Q: The target is a phage protein from an unclassified Hydrogenobaculum, with this sequence: MEKLELPKDIKDKILATCVNKVLCLEAMKYVYLVKKDDGTLDVAEEFDNIDYHALWFVVLSVVNKARRLLRGESIEDI

The starting minibinder is: SDRRNEALRQKQIALQKRVKEVKARGESAESEAEKAAIKKEMKGLVKQAVDLNVDDPADKKRYEAKLNRRVDRL

In silico complex, binder last:
Amino acid sequence: MEKLELPKDIKDKILATCVNKVLCLEAMKYVYLVKKDDGTLDVAEEFDNIDYHALWFVVLSVVNKARRLLRGESIEDI
Amino acid sequence: SDRRNEALRQKQIALQKRVKEVKARGESAESEAEKAAIKKEMKGLVKQAVDLNVDDPADKKRYEAKLNRRVDRL
């Protein structure tokens, strides 16, 4: 399964909505795209590599926002 | 809407603050009763975080289970 970095435009949109931008930037290092068998993209994460549990919850937020943006939701909705 | 988005931001702020507080108490916990209480509190926070940040019900279950396993290892 190939890991793809989140596109810059998606990262920028998510960052604009973040409460703590420093934590949000750090969380994005643990979030990536995967290409499914049907050719569509999904969002995945690497929680097991995170020792700082406050970061776990920011990663969840990033994953959800990335999925919403991928399905066409606007920045005002995420 | 702006009102919904602001409410979500306030909940994220409160959650992050609560996580820091529970983490700090967990670092000084010495008895088994204190450690068990900390794990229970952190699992409560996991549920709140999943409810707040995850839309799909199947994903909610998966992330809650995944993070609770991490909490059990604290």

A: All structures and binding outcomes here come from prediction, not measurement.

Q: The binder's Gln12, in helix 1, grazes target Val19 and Ser61. How would Gln12Tyr change engagement with the target?

A: It weakens predicted engagement. No reliable binding pose emerges, perhaps because the ring fits poorly among these neighbors.

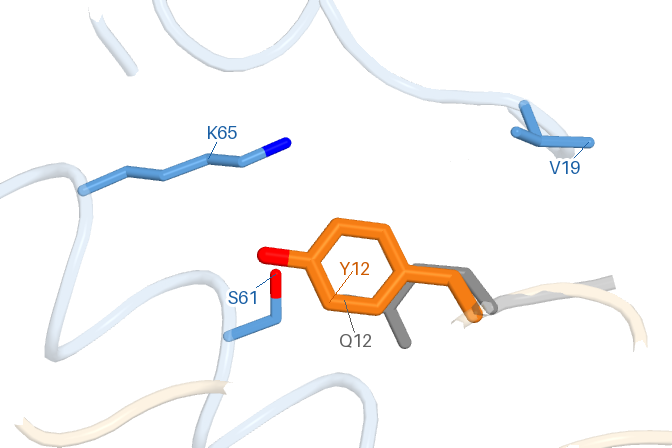
Gln12Tyr near target Val19, Ser61 and Lys65, with the old side chain gray, the new one orange and target residues blue. Throughout, dashed lines are the polar contacts of just the one model drawn; a bond that most other predictions lack is treated as absent in the text.

Q: Binder Val46, in helix 2, rests against target Phe57. Does Val46Pro gain or lose affinity?

A: It loses predicted affinity, and the model cannot place the binder with confidence. Proline lacks a backbone amide hydrogen and probably distorts the helix.

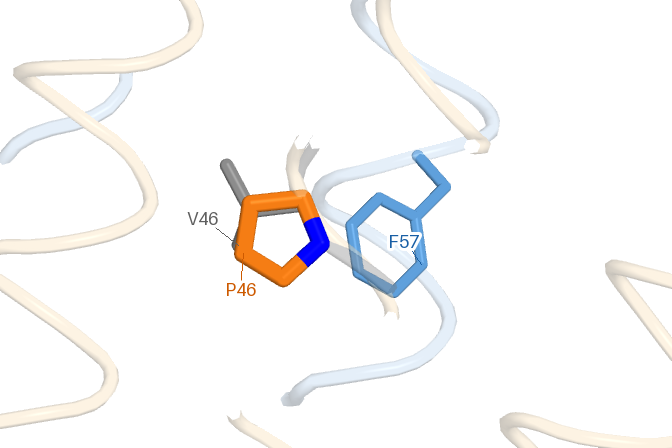
Val46Pro with target Phe57.

Q: In helix 1, Arg4 sits near the target's like-charged Arg68, and Lys20 brushes target Tyr52. What would you expect Arg4Asp+Lys20His to do to binding strength?

A: Probably nothing, by prediction. Neither new residue keeps a steady contact, so any repulsion relieved seems minor or is offset by other changes.

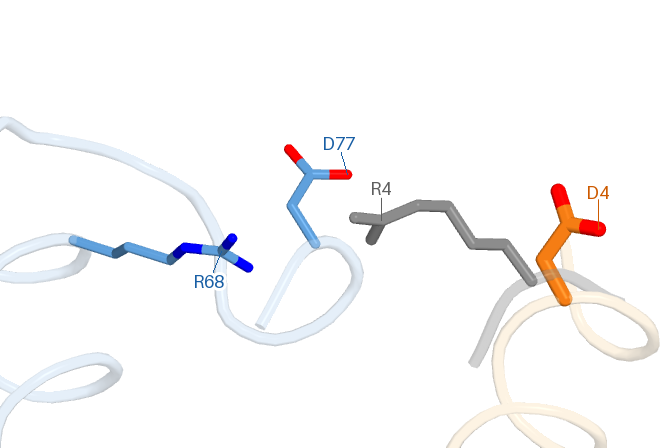
Arg4Asp with target Arg68 and Asp77.

Q: Gln16, in helix 1, lightly touches target Val19, Asn20, Leu23 and Val58, while Ala37 and Gly44, in helix 2, have no lasting contacts. Should Gln16Glu+Ala37Ser+Gly44Ser leave binding intact or change it?

A: It should leave predicted binding intact. Glu16 only skims target Val58 and the serines stay off the interface, so little seems gained or lost.

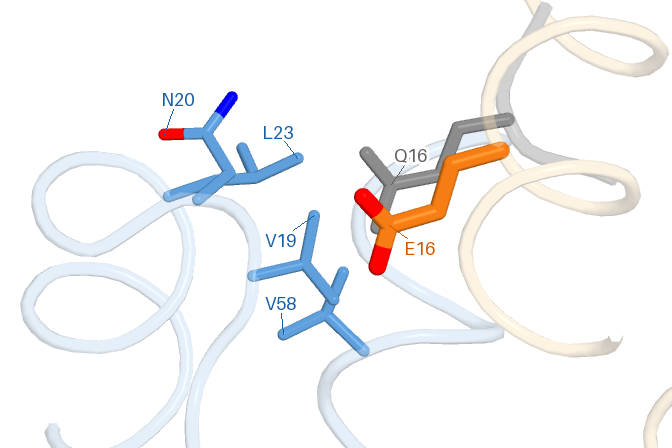
Gln16Glu with target Val19, Asn20, Leu23 and Val58.

Q: Arg62, in helix 3, lies close to the target's positive Arg67. Is binding increased, decreased or unchanged with Arg62Phe?

A: Essentially unchanged in the model. The charge pairing disappears, but the ring finds no steady partner, suggesting a peripheral position.

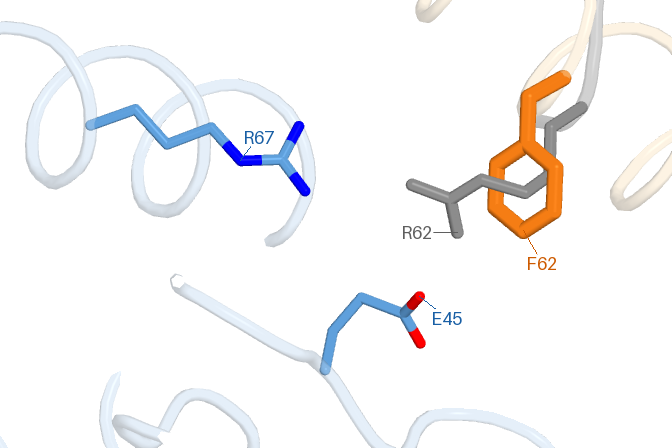
Arg62Phe with target Glu45 and Arg67.

Q: Tyr63, in helix 3, hydrogen-bonds to target Glu45 and lies against it, Phe47 and Leu60. Gln12 and Gln16 make only glancing contacts. How would Gln12Tyr+Gln16Tyr+Tyr63Ile change engagement?

A: It greatly weakens predicted engagement, leaving no dependable pose. Isoleucine cannot hydrogen-bond to target Glu45, but Gln12Tyr is already unfavorable alone, so the blame cannot be apportioned.

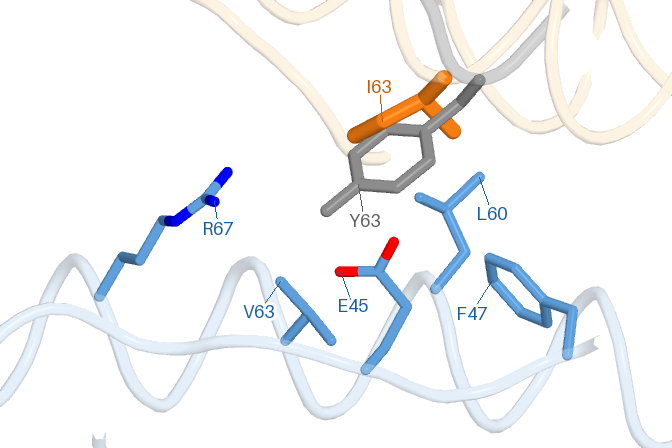
Tyr63Ile with target Glu45, Phe47, Leu60, Val63 and Arg67.

Q: Asn5, in helix 1, hydrogen-bonds to the backbone of target Glu76, and Val54, in a loop, grazes target Leu60 and Asn64. Does Asn5Ser+Val54Thr gain or lose affinity?

A: Neither, as predicted. The shorter serine loses the hydrogen bond, which appears dispensable, and threonine keeps the light contacts of the similarly shaped valine.

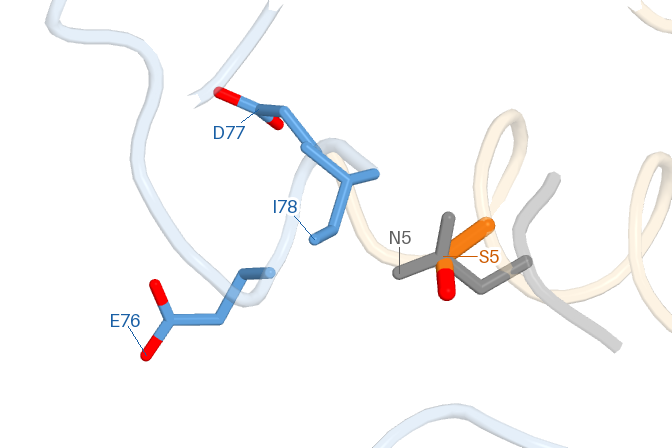
Asn5Ser with target Glu76, Asp77 and Ile78.

Q: Leu45, in helix 2, just reaches target Phe57. What would Leu45Ala do to binding strength?

A: Probably nothing, according to the model. Alanine settles against that ring, so leucine's extra bulk seems unnecessary. The starting design remains the best design so far.

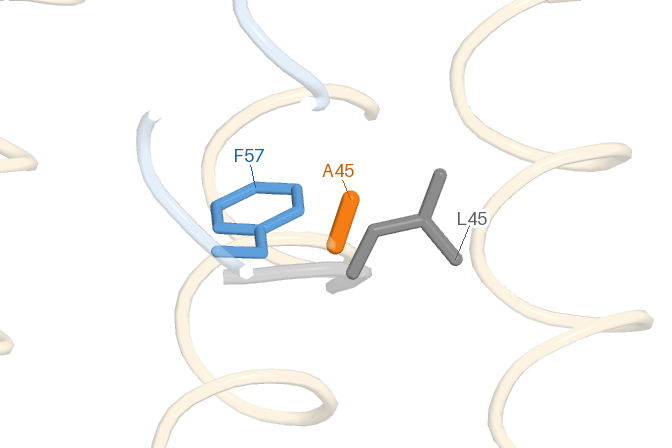
Leu45Ala with target Phe57.

Q: Tyr63 has its hydrogen bond to target Glu45 and its contacts with Phe47 and Leu60. Should Tyr63Lys leave binding intact or change it?

A: It changes predicted binding for the better and is carried forward. Lysine forms a salt bridge with target Glu45 while its hydrocarbon stem lies along Leu60. That pairing probably outweighs the lost ring contact and the nearby positive charge of target Arg67.

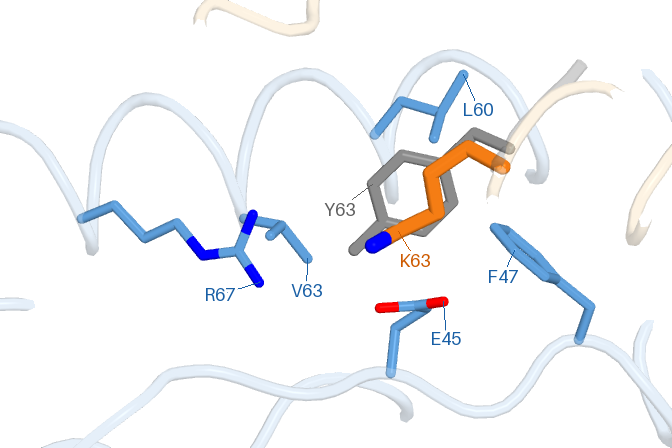
Tyr63Lys with target Glu45, Phe47, Leu60, Val63 and Arg67.

Q: In helix 3, Lys66 pairs with target Glu45 and touches Phe47, while Arg70 hydrogen-bonds to the backbone of target Phe47 and Ile50 and contacts Asp48 and Trp56. Lys20 brushes target Tyr52. How would you classify binding with Lys20Val+Lys66Arg+Arg70His?

A: Decreased, by prediction. Val20 makes only faint contacts, and Arg66 pairs with target Asp48 instead. His70 keeps target Trp56 but loses the backbone hydrogen bonds, a plausible cost that this combination does not isolate.

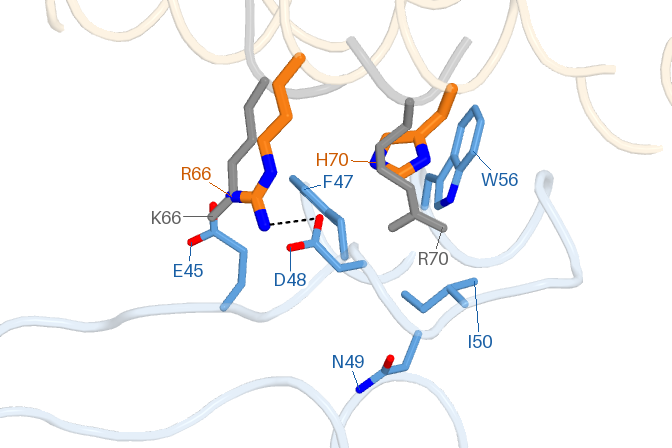
Arg70His and Lys66Arg with target Glu45, Phe47, Asp48, Asn49, Ile50 and Trp56.

Q: Val71, in helix 3, sits against target Trp56. How would Val71Ile change engagement?

A: It strengthens predicted engagement and joins the best design so far. Isoleucine meets the same ring, and its extra carbon may fill the space better. Helix 1 contacts also adjust, with Asn5 hydrogen-bonding to target Asp77.

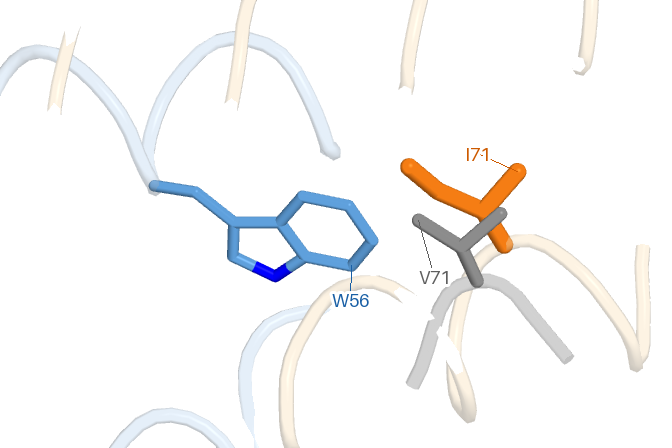
Val71Ile with target Trp56.

Q: Leu67, in helix 3, nestles against target Phe47 and Trp56. In helix 1, Leu8 has no steady contact and Gln12 grazes target Ser61. Does Leu8Val+Gln12Leu+Leu67Trp gain or lose affinity?

A: It loses a great deal of predicted affinity, and no trustworthy pose remains. Tryptophan may be too bulky beside those two rings, though the other substitutions could contribute.

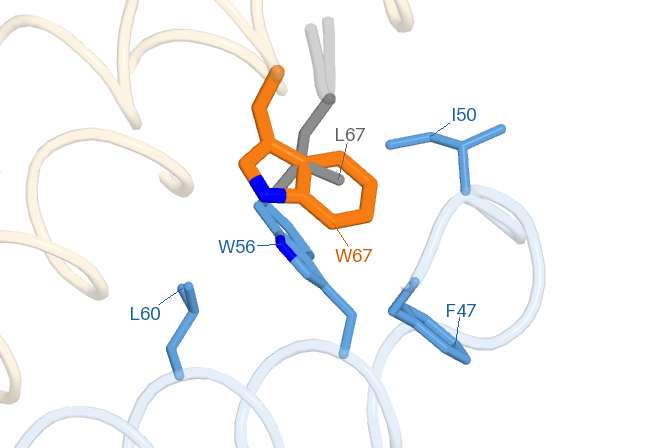
Leu67Trp with target Phe47, Ile50, Trp56 and Leu60.

Q: In helix 1, Ala7 is off the interface and Gln16 skims target Val58. What would Ala7Glu+Gln16Phe do to binding strength?

A: Probably strengthen it, the model says, so both are kept. Phe16 lies against target Leu23, Ala54 and Val58, while Glu7 has no steady partner. Covering that hydrophobic patch is the likelier explanation, although neither substitution appears alone.

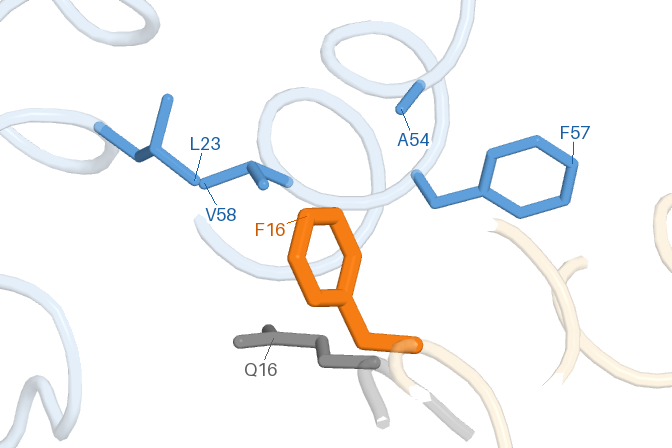
Gln16Phe with target Leu23, Ala54, Phe57 and Val58.

Q: Arg9, in helix 1, now lacks a steady contact, as does Ala29 in helix 2, and Gln12 brushes target Ser61. Should Arg9Met+Gln12Tyr+Ala29Glu leave binding intact or change it?

A: It improves predicted binding, and all three are retained. The pose shifts: Met9 meets target Leu23, Ala54 and Phe57, and Tyr12 lies against target His53 and Phe57, hydrogen-bonding to the histidine. Glu29 stays clear, while binder Asp2 gains a salt bridge to target Lys65. Gln12Tyr is unfavorable in the starting design, so its value apparently depends on its neighbors and the pose.

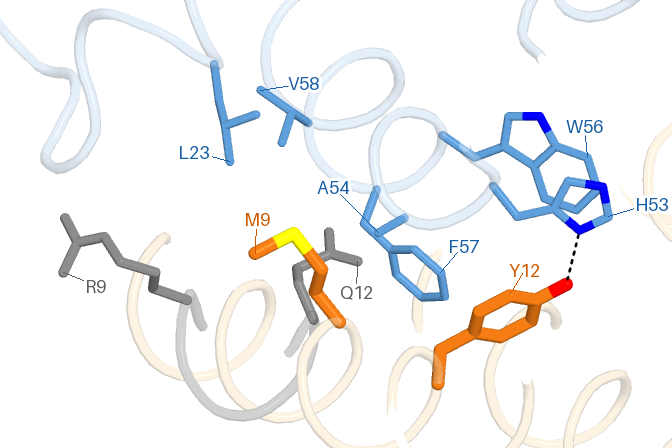
Arg9Met and Gln12Tyr with target Leu23, His53, Ala54, Trp56, Phe57 and Val58, the old binder laid onto the new pose.

Q: Leu67 still contacts target Phe47 and Trp56. Is binding increased, decreased or unchanged with Leu67Asn?

A: Decreased in the prediction. Asparagine keeps target Trp56 but loses Phe47, and binder Lys63 loses its salt bridge. A polar amide probably suits this aromatic surface poorly.

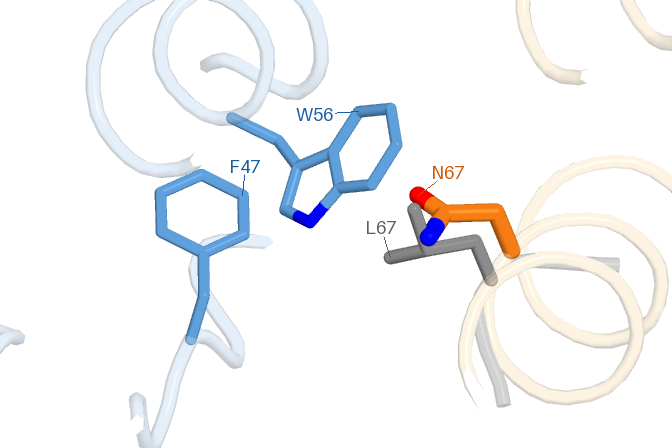
Leu67Asn with target Phe47 and Trp56.

Q: Met9 touches target Leu23, Ala54 and Phe57, and Leu67 touches target Phe47 and Trp56. How would Met9Tyr+Leu67Arg change engagement?

A: It sharply weakens predicted engagement, with no credible pose. A rigid ring may not fit where flexible methionine does, and arginine brings charge to a hydrophobic site. Either or both could be responsible.

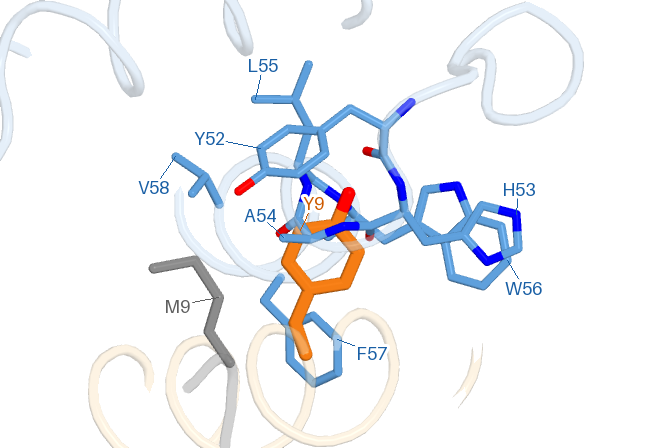
Met9Tyr with target residues Tyr52 through Val58, the variant laid onto the earlier design's pose.

Q: Asn53, in helix 2, contacts target Leu60 and Asn64. Lys63 pairs with target Glu45 and touches Phe47 and Leu60, near Arg67. Does Asn53Glu+Lys63Arg gain or lose affinity?

A: It loses much of its predicted affinity. Yet Glu53 hydrogen-bonds to target Asn64, and Arg63 keeps the salt bridge. Arg63 does lose target Phe47, and binder Arg70 leaves target Trp56, but the contacts hardly explain so large a drop.

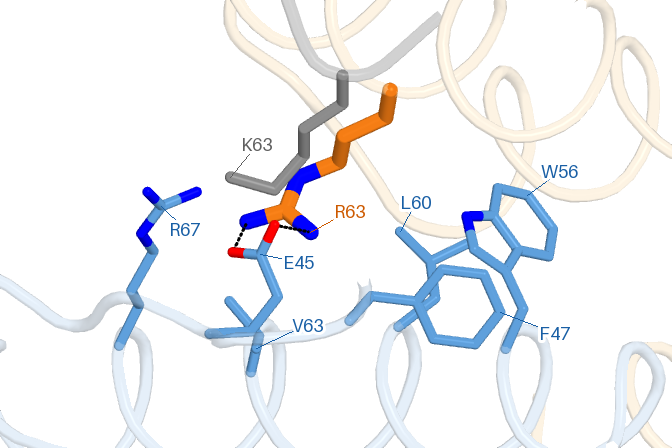
Lys63Arg with target Glu45, Phe47, Trp56, Leu60, Val63 and Arg67.

Q: Neither Arg4, in helix 1, nor Ala58, in helix 3, now has a steady target contact. What would Arg4Glu+Ala58Asp do to binding strength?

A: Probably strengthen it, by prediction, and both are kept. Neither acid makes a steady contact, though binder Val46 gains one with target Trp56. Added negative charge might complement the target's nearby basic residues, but the contacts leave the gain unexplained.

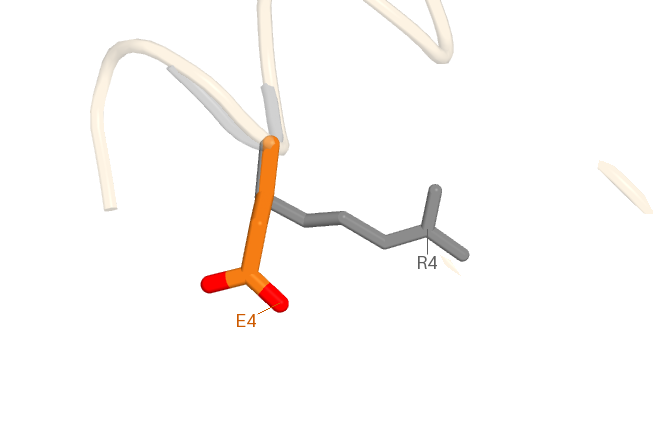
Arg4Glu, with no target residue close enough to be drawn.

Q: Which design is best overall?

A: The one carrying Arg4Glu+Ala7Glu+Arg9Met+Gln12Tyr+Gln16Phe+Ala29Glu+Ala58Asp+Tyr63Lys+Val71Ile. Its modelled interface is confident, and it is predicted to bind far better than the start.

Its sequence is: SDRENEELMQKYIALFKRVKEVKARGESEESEAEKAAIKKEMKGLVKQAVDLNVDDPDDKKRKEAKLNRRIDRL

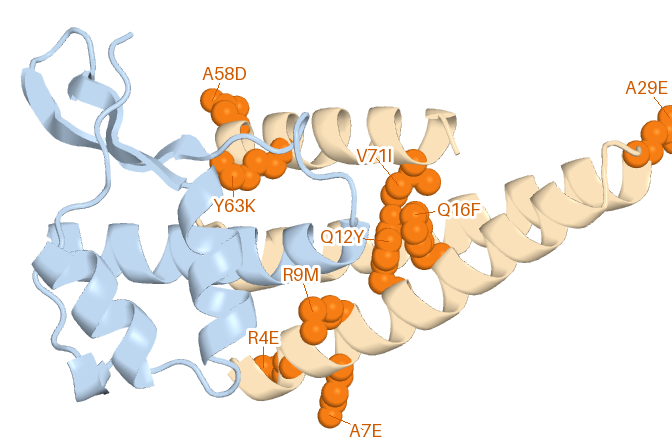
The final complex, with the target pale blue, the binder pale orange and the side chains that differ from the start as orange spheres.

Q: What does this target want from a binder?

A: The predictions favor hydrophobic coverage of the target helix bearing His53, Ala54, Trp56, Phe57 and Leu60. On binder helix 1, that means Leu8, flexible Met9, Ile13 and aromatic Tyr12 and Phe16, with the tyrosine favored only in its later setting. Helix 2 contributes compact Val46, Ala49 and Val50. On helix 3, aliphatic Leu67 and Ile71 suit target Trp56, with the leucine also reaching Phe47.

Around this core, the predictions favor matched polar partners: binder Lys63 for target Glu45, and binder Arg70 for the backbone of target Phe47, Asp48 and Ile50. The binder's Asp2, Asp55 and Asp59 pair with target Lys65, Arg71 and Arg67, respectively.

They disfavor proline at binder position 46 and asparagine at 67. Tryptophan or arginine at 67, tyrosine at 9, histidine at 70, and glutamate at 53 with arginine at 63 also look best avoided, though that evidence comes only from combined substitutions.